The target was an SCP2 domain-containing protein from Streptosporangiales, possibly a single domain of the full protein. The site was a largely helical patch near its C-terminus, rich in methionine and other nonpolar side chains.

Target sequence: MGETLPPDHDNAEQLRGMLHAVGTPDELRQLLEAPGVDDAVITQFVQTVGVDDVLDRVFTLMGTRFIPEKAGKDGGSVQWNIDTPEGVRTYHLLIAGGTAQGRRGAPDKAKVTLGMSLPNLLRLCAGRLNGVTGVMTGKIKISGDMMFGAKMQGWFDYS

Starting minibinder, 65 residues in three helices: MKKLKKILKMMLDILDEIYDNGEFPEEKLMSFFKYLKGLSEKEKKEVQKLAEKVVKKYEKLKKKQ

In silico complex, binder last:
Amino acid sequence: MGETLPPDHDNAEQLRGMLHAVGTPDELRQLLEAPGVDDAVITQFVQTVGVDDVLDRVFTLMGTRFIPEKAGKDGGSVQWNIDTPEGVRTYHLLIAGGTAQGRRGAPDKAKVTLGMSLPNLLRLCAGRLNGVTGVMTGKIKISGDMMFGAKMQGWFDYS
Amino acid sequence: MKKLKKILKMMLDILDEIYDNGEFPEEKLMSFFKYLKGLSEKEKKEVQKLAEKVVKKYEKLKKKQ
Repeated sequence: MGETLPPDHDNAEQLRGMLHAVGTPDELRQLLEAPGVDDAVITQFVQTVGVDDVLDRVFTLMGTRFIPEKAGKDGGSVQWNIDTPEGVRTYHLLIAGGTAQGRRGAPDKAKVTLGMSLPNLLRLCAGRLNGVTGVMTGKIKISGDMMFGAKMQGWFDYS
Repeated sequence: MKKLKKILKMMLDILDEIYDNGEFPEEKLMSFFKYLKGLSEKEKKEVQKLAEKVVKKYEKLKKKQ
């Protein structure tokens, strides 16, 4: 039997510390690929840490992985609707002026809107869910400027 | 149905570019998304079911070689 145990009463702070120590997609990937980790384990982990804290971290780190040279002059606000057990959480990523900035809430005008489960968001950020195949299979729902959505995955560093 | 056969070919062409060439197949994706927009909601759901099977099988074959 693996040593992956359910959280106990002290694990939330330890897990939160581990999450905040994750700064790269590779480190995220290692957490997601640990033995016994599936959607349920991921969801329970995120709920133990705090859904909003995890998502704030994800969208902050996403911005730090942006490669302005690959986006060129393309830009706009990307809306992200993330399905969680506590309801849908909406964030947006503002891509402008050589930066990508994550923020809570819907933008004034979304160029593209992406929808996905919280585990699939983490897999996408870890480079384990391909954005194109995610859309093909319905794991990622996309509306608006779909080509912009497809191109933007190439503007981020997954190393 | 003719629509499913066409979309299957489009999917396979896109997957070949992604996994074999390592390039972003912009024109093929444009055609694919444009074609999807012309489908009914029922047809889009059928395409998603097909895509789940195709992508799973395709990735399995590429990883085993």

At the outset, the binder's first two helices covered the target's Val132 and Met136. Helix 2 and the loop before it also reached target Met146, Met147, Ala150 and Lys151, while helix 3 lay along Thr133, Thr137 and Gly138.

Every structure and outcome here came from computation, not from an assay. Each variant was built on the best design so far, the incumbent, and compared with it.

## Variant 1: E26I

The E26I variant was predicted to bind less strongly than the starting design. Binder Glu26, early in helix 2, had rested against target Met147 and formed a salt bridge with Lys151. Isoleucine cannot pair with a charge, which may have mattered, but the variant's placement was too uncertain to reveal its contacts.

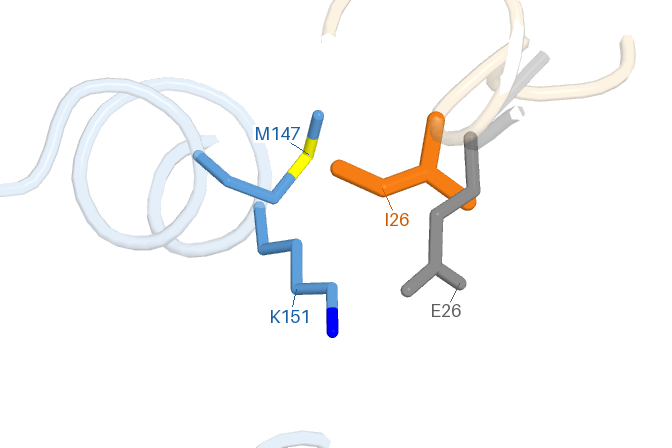
E26I laid onto the earlier design's pose near Met147 and Lys151, with the old side chain gray, the new one orange and target residues blue. Dashes in these pictures mark polar contacts in a single prediction; the text goes by what most predictions agree on, which may be fewer bonds.

## Variant 2: Q48Y

With Q48Y, binding was expected to increase. On binder helix 3, Gln48 had touched target Gly138, whereas tyrosine spread across Met136, Thr137 and Gly138. A broad, flat ring plausibly suited the exposed backbone around a glycine. Elsewhere, binder Leu15 reached Met136 and Glu52 paired with target Lys139, while Glu26 lost Lys151 and Phe33 left Met147. This variant became the incumbent.

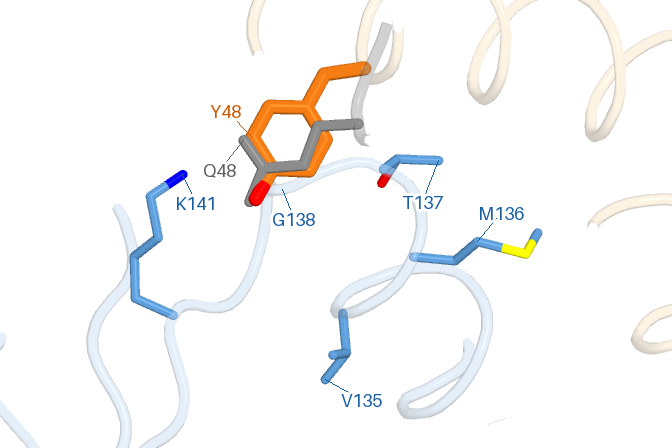
Q48Y beside target Val135, Met136, Thr137, Gly138 and Lys141.

## Variant 3: E26S/E59D

The E26S/E59D variant was predicted to bind less tightly than the incumbent. Serine kept binder position 26 against target Met147. On helix 3, Glu59 had only grazed target Thr133, and the shorter aspartate made no lasting contact. Binder Phe33 picked up target Ile142. These small shifts did not explain the decline, and both swaps were dropped.

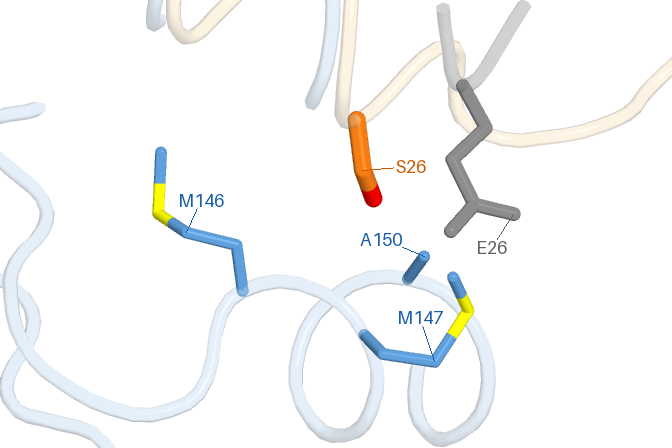
E26S beside target Met146, Met147 and Ala150.

## Variant 4: F24M/F32N

The F24M/F32N variant was computed to bind more weakly. Binder Phe24, in the loop before helix 2, had lain against target Val132, Met147 and Ala150, but methionine merely brushed Thr133. In helix 2, Asn32 still met target Met136, offering a polar amide where a ring had been, and Phe33 gained Ala150. Reduced nonpolar coverage was a plausible cause, though neither swap could be singled out.

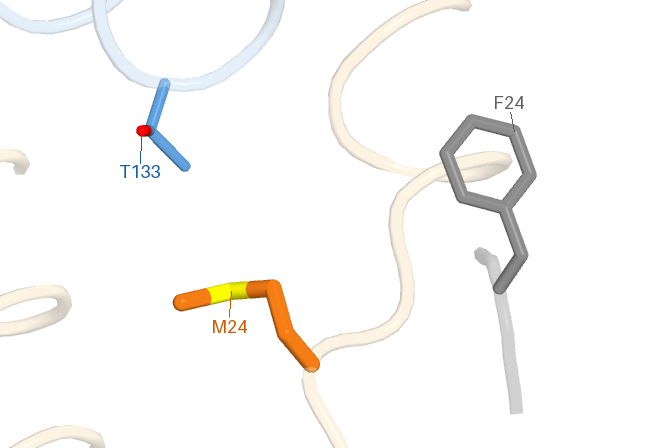
F24M near target Thr133, with the old binder laid onto the new pose.

## Variant 5: L15T

Binding was expected to decrease with L15T. Leu15, on binder helix 1, had nestled against target Met136, and the shorter, more polar threonine hardly reached it. Binder Glu26 regained its salt bridge with target Lys151, apparently without making up the loss. The methionine seemed to favor a longer nonpolar partner here.

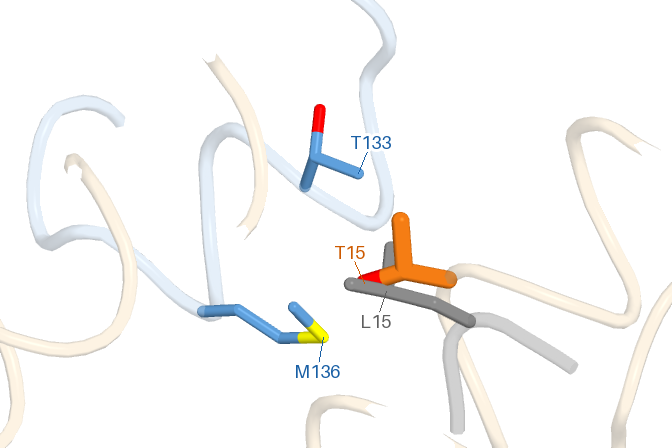
L15T beside target Thr133 and Met136.

## Variant 6: E26T/E52V

The E26T/E52V variant was modelled as a weaker binder than the incumbent. Binder Thr26 stayed on target Met147. On helix 3, valine traded Glu52's salt bridge with target Lys139 for contact with Thr137. Binder Phe24 also gained Gln153, and Val55 gained Thr137. Losing the charge pair may have outweighed the added packing, but the swap at 26 could also have been responsible.

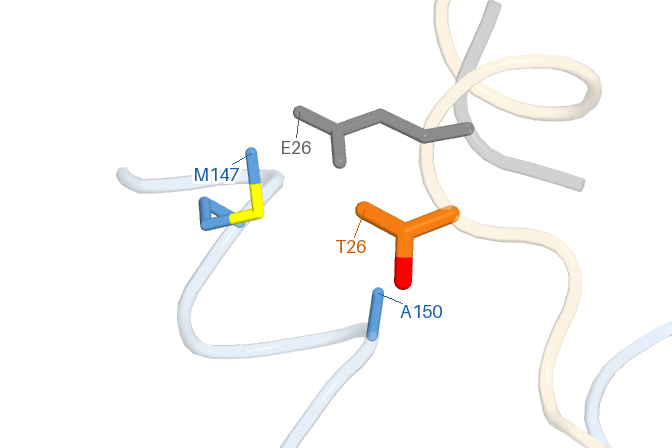
E26T beside target Met147 and Ala150.

## Variant 7: I14V

The I14V variant was predicted to bind about as strongly as the incumbent. Valine, one carbon smaller than isoleucine, kept this helix 1 position against target Met136, and binder Glu26 again paired with Lys151. Either branched, nonpolar side chain appeared adequate. With no predicted gain, Ile14 stayed.

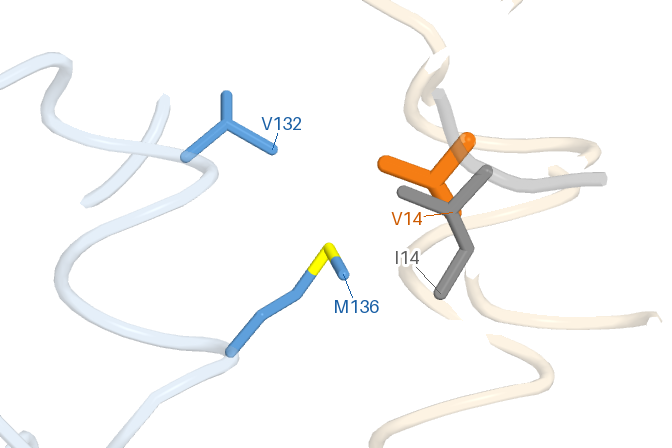
I14V beside target Val132 and Met136.

## Variant 8: F24I

With F24I, binding was expected to stay level. Isoleucine gave up the binder loop's packing against target Val132, Met147 and Ala150, and only skimmed Ala150 and Gln153. Binder Met11 also lost Met136. The contacts did not account for the tie, which suggested that the ring at 24 was less essential than it looked. The incumbent was unchanged.

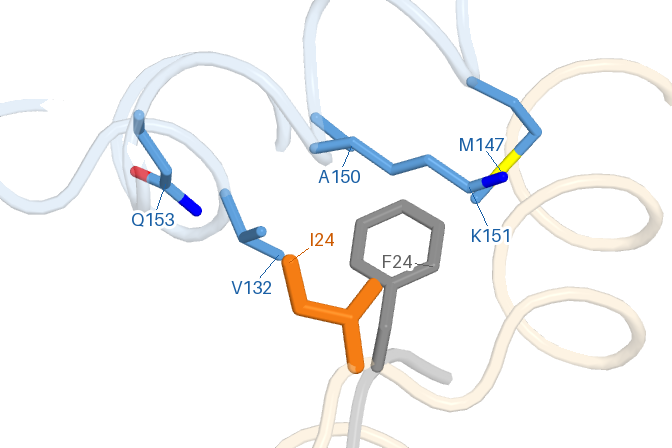
F24I beside target Val132, Met147, Ala150, Lys151 and Gln153.

## Variant 9: Y48N

The Y48N variant was predicted to bind less tightly. Asparagine hydrogen-bonded to the backbone of target Met136 and touched Thr137, but lacked tyrosine's reach to Gly138. The shifts seen with Q48Y reversed, including the binder's Leu15 contact and Glu52 salt bridge, and Phe24 left target Val132. Both amides had now trailed tyrosine, suggesting that broad coverage was worth more here than a hydrogen bond.

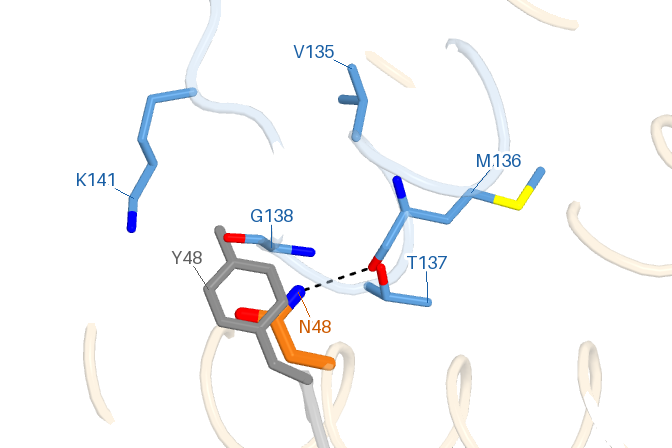
Y48N beside target Val135, Met136, Thr137, Gly138 and Lys141.

## Variant 10: L29M

The L29M variant was computed to bind about as well as the incumbent. Leu29, on binder helix 2, had sat on target Val132. The longer, flexible methionine kept that contact and added Val135, while binder Phe33 reached Ile142. Both side chains seemed to suit this greasy spot, but the extra contacts brought no predicted benefit, so leucine remained.

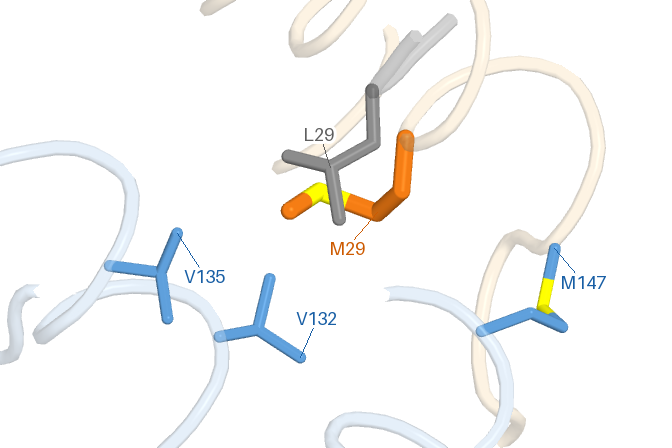
L29M beside target Val132, Val135 and Met147.

## Variant 11: I14W/F24Y

Binding was expected to fall sharply with I14W/F24Y. Binder Trp14 still touched target Met136, but neighboring Leu15 no longer did. Tyr24 kept Val132 and Ala150 and lost Met147. The bulky tryptophan may have crowded helix 1, or the tyrosine hydroxyl may have suited its nonpolar surroundings poorly. The paired swaps left the cause unresolved.

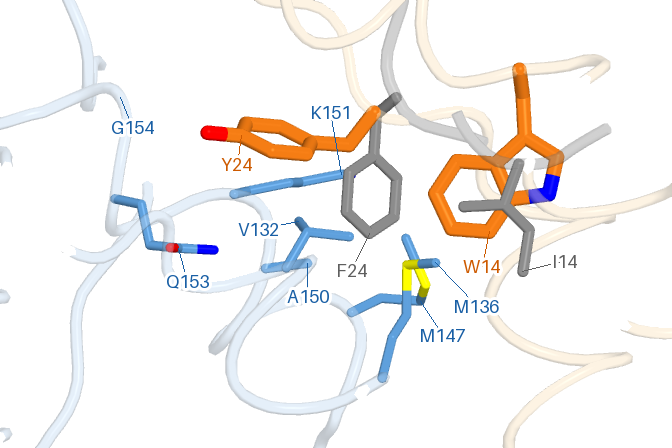
I14W and F24Y beside target Val132, Met136, Met147, Ala150, Lys151, Gln153 and Gly154.

## Variant 12: A51Q

The A51Q variant was computed to bind far less tightly than the incumbent. Ala51 had pointed its methyl group from binder helix 3 at target Thr137. With glutamine, no reliable binding arrangement emerged. A likely reading was that the helix passed too close to the target to accommodate a long side chain.

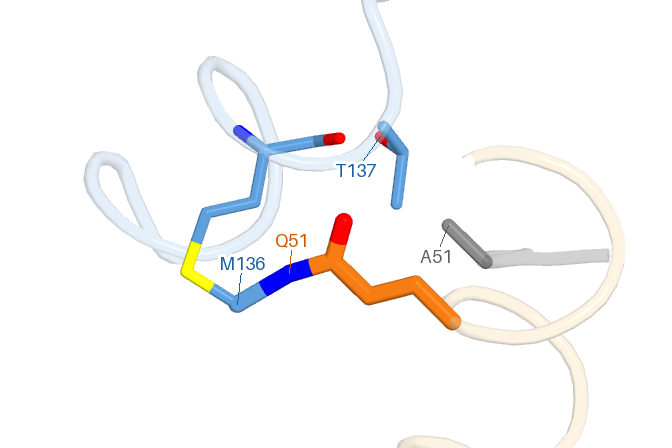
A51Q beside target Met136 and Thr137.

## Variant 13: L15Q/Y48L

The L15Q/Y48L variant was predicted to bind much more weakly. It put a polar amide where binder Leu15 had met target Met136, and removed the ring that had covered Met136, Thr137 and Gly138. The complex could not be modelled with confidence. Earlier single swaps had suggested that both positions were sensitive, but their shares of this loss were unknown.

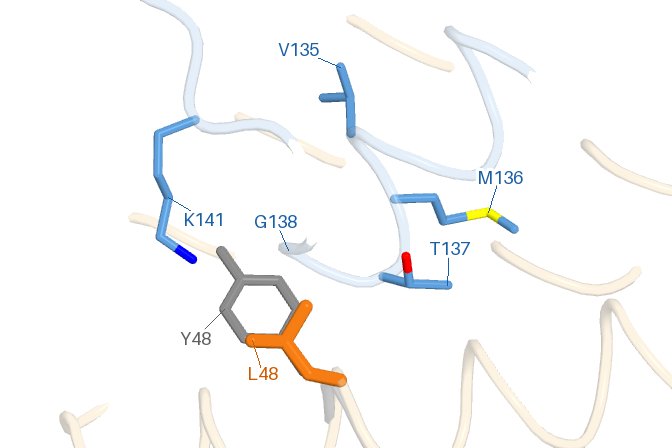
Y48L laid onto the earlier design's pose near target Val135, Met136, Thr137, Gly138 and Lys141.

## Variant 14: L15P

With L15P, binding was expected to decrease. Proline did not sustain binder Leu15's contact with target Met136, and Phe24 slipped off Val132. Proline also lacks the backbone NH that a helix uses for hydrogen bonding, so it may have distorted helix 1. As with threonine, the decline coincided with poorer coverage of Met136.

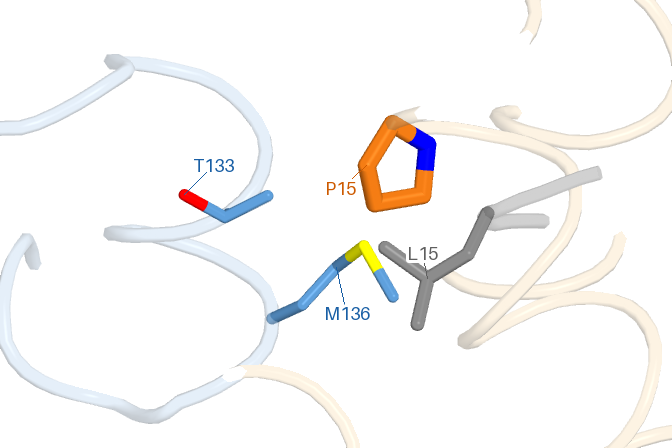
L15P beside target Thr133 and Met136.

## Variant 15: A51G

The A51G variant was predicted to bind far more tightly and became the incumbent. Where binder Ala51 had pressed on target Thr137, glycine only lightly touched Met136 and Thr137. Binder Glu26 recovered its packing and salt bridge with Lys151, and Phe33 returned to Met147. In exchange, Phe24 left Val132, Phe33 left Val135 and the Glu52 salt bridge broke.

Glycine usually destabilizes a helix, but here removing a methyl group may have let the binder seat better. That would fit the order at this position: glycine ahead of alanine, with glutamine far behind.

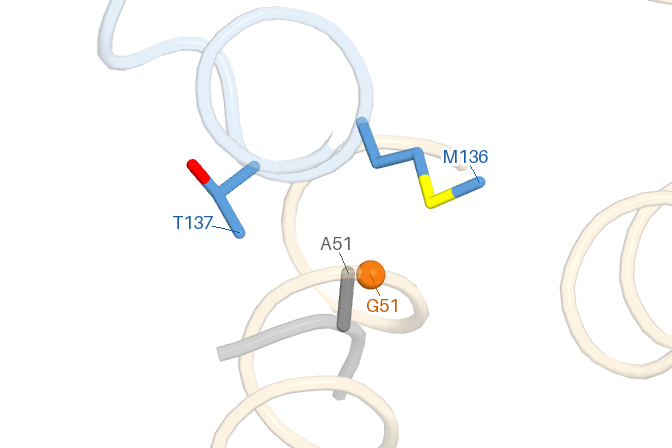
A51G beside target Met136 and Thr137.

## Variant 16: M30A/K37E

The M30A/K37E variant was computed to bind more strongly still, and both helix 2 swaps were kept. Binder Met30 had touched target Met147, while the smaller alanine met both Met146 and Met147. Glu37 lay against Met146, as lysine had. Binder Phe33 gained Val135 and Ile142, and Phe24 moved from Met147, Ala150 and Lys151 to Val132. Less bulk at 30 may have let the helix settle closer, but the charge reversal at 37 could also have contributed.

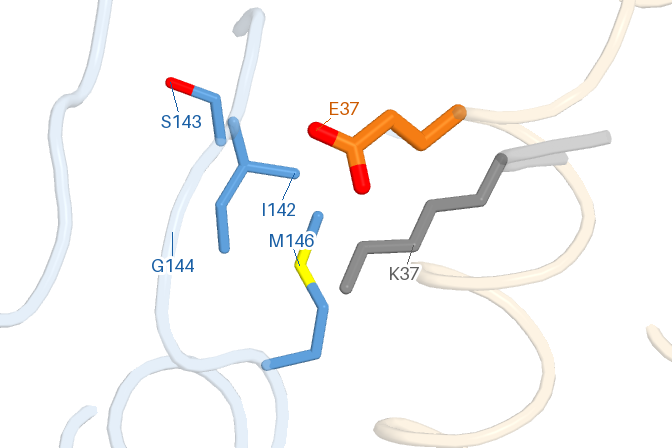
K37E beside target Ile142, Ser143, Gly144 and Met146.

## What this target wants

The best design carried M30A/K37E/Q48Y/A51G. It had a confidently modelled interface and was predicted to bind far more strongly than the starting design.

Final sequence: MKKLKKILKMMLDILDEIYDNGEFPEEKLASFFKYLEGLSEKEKKEVYKLGEKVVKKYEKLKKKQ

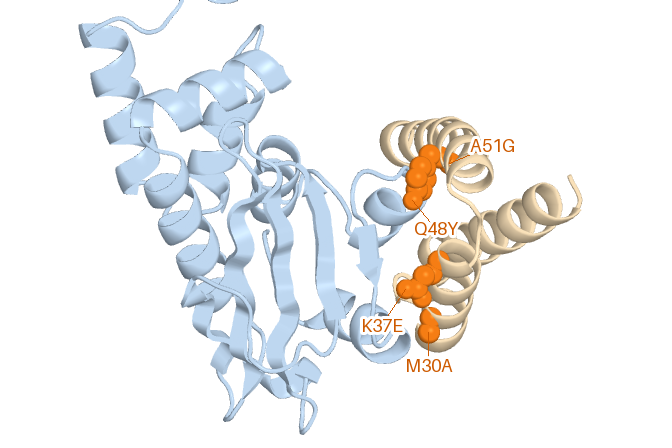
The final complex, with the target pale blue, the binder pale orange and side chains that differ from the start as orange spheres.

The predictions favored a nonpolar cradle for target Met136, formed by binder Met11, Ile14, Leu15 and Phe32. Leucine was preferred at 15, while valine could serve at 14. Binder Ile18, Phe24 and Leu29 covered target Val132, with isoleucine tolerated at 24 and methionine at 29. Phe33, never swapped, spanned target Val135, Ile142, Met146 and Ala150. Nearby, Ala30 and Glu37 were favored as a pair against Met146.

On binder helix 3, the predictions favored tyrosine at 48, lying over target Thr137, Gly138 and Lys141, and the smallest possible residue at 51. Glutamates at binder positions 26 and 52, facing target Lys151 and Lys139, looked worth keeping, although their salt bridges came and went and most replacements were tested alongside another swap.

The predictions argued against a long side chain at 51, threonine or proline at 15, an amide at 48, and the combination of Trp14 with Tyr24. Overall, they favored covering the target's nonpolar patch while leaving room where the helices passed closest.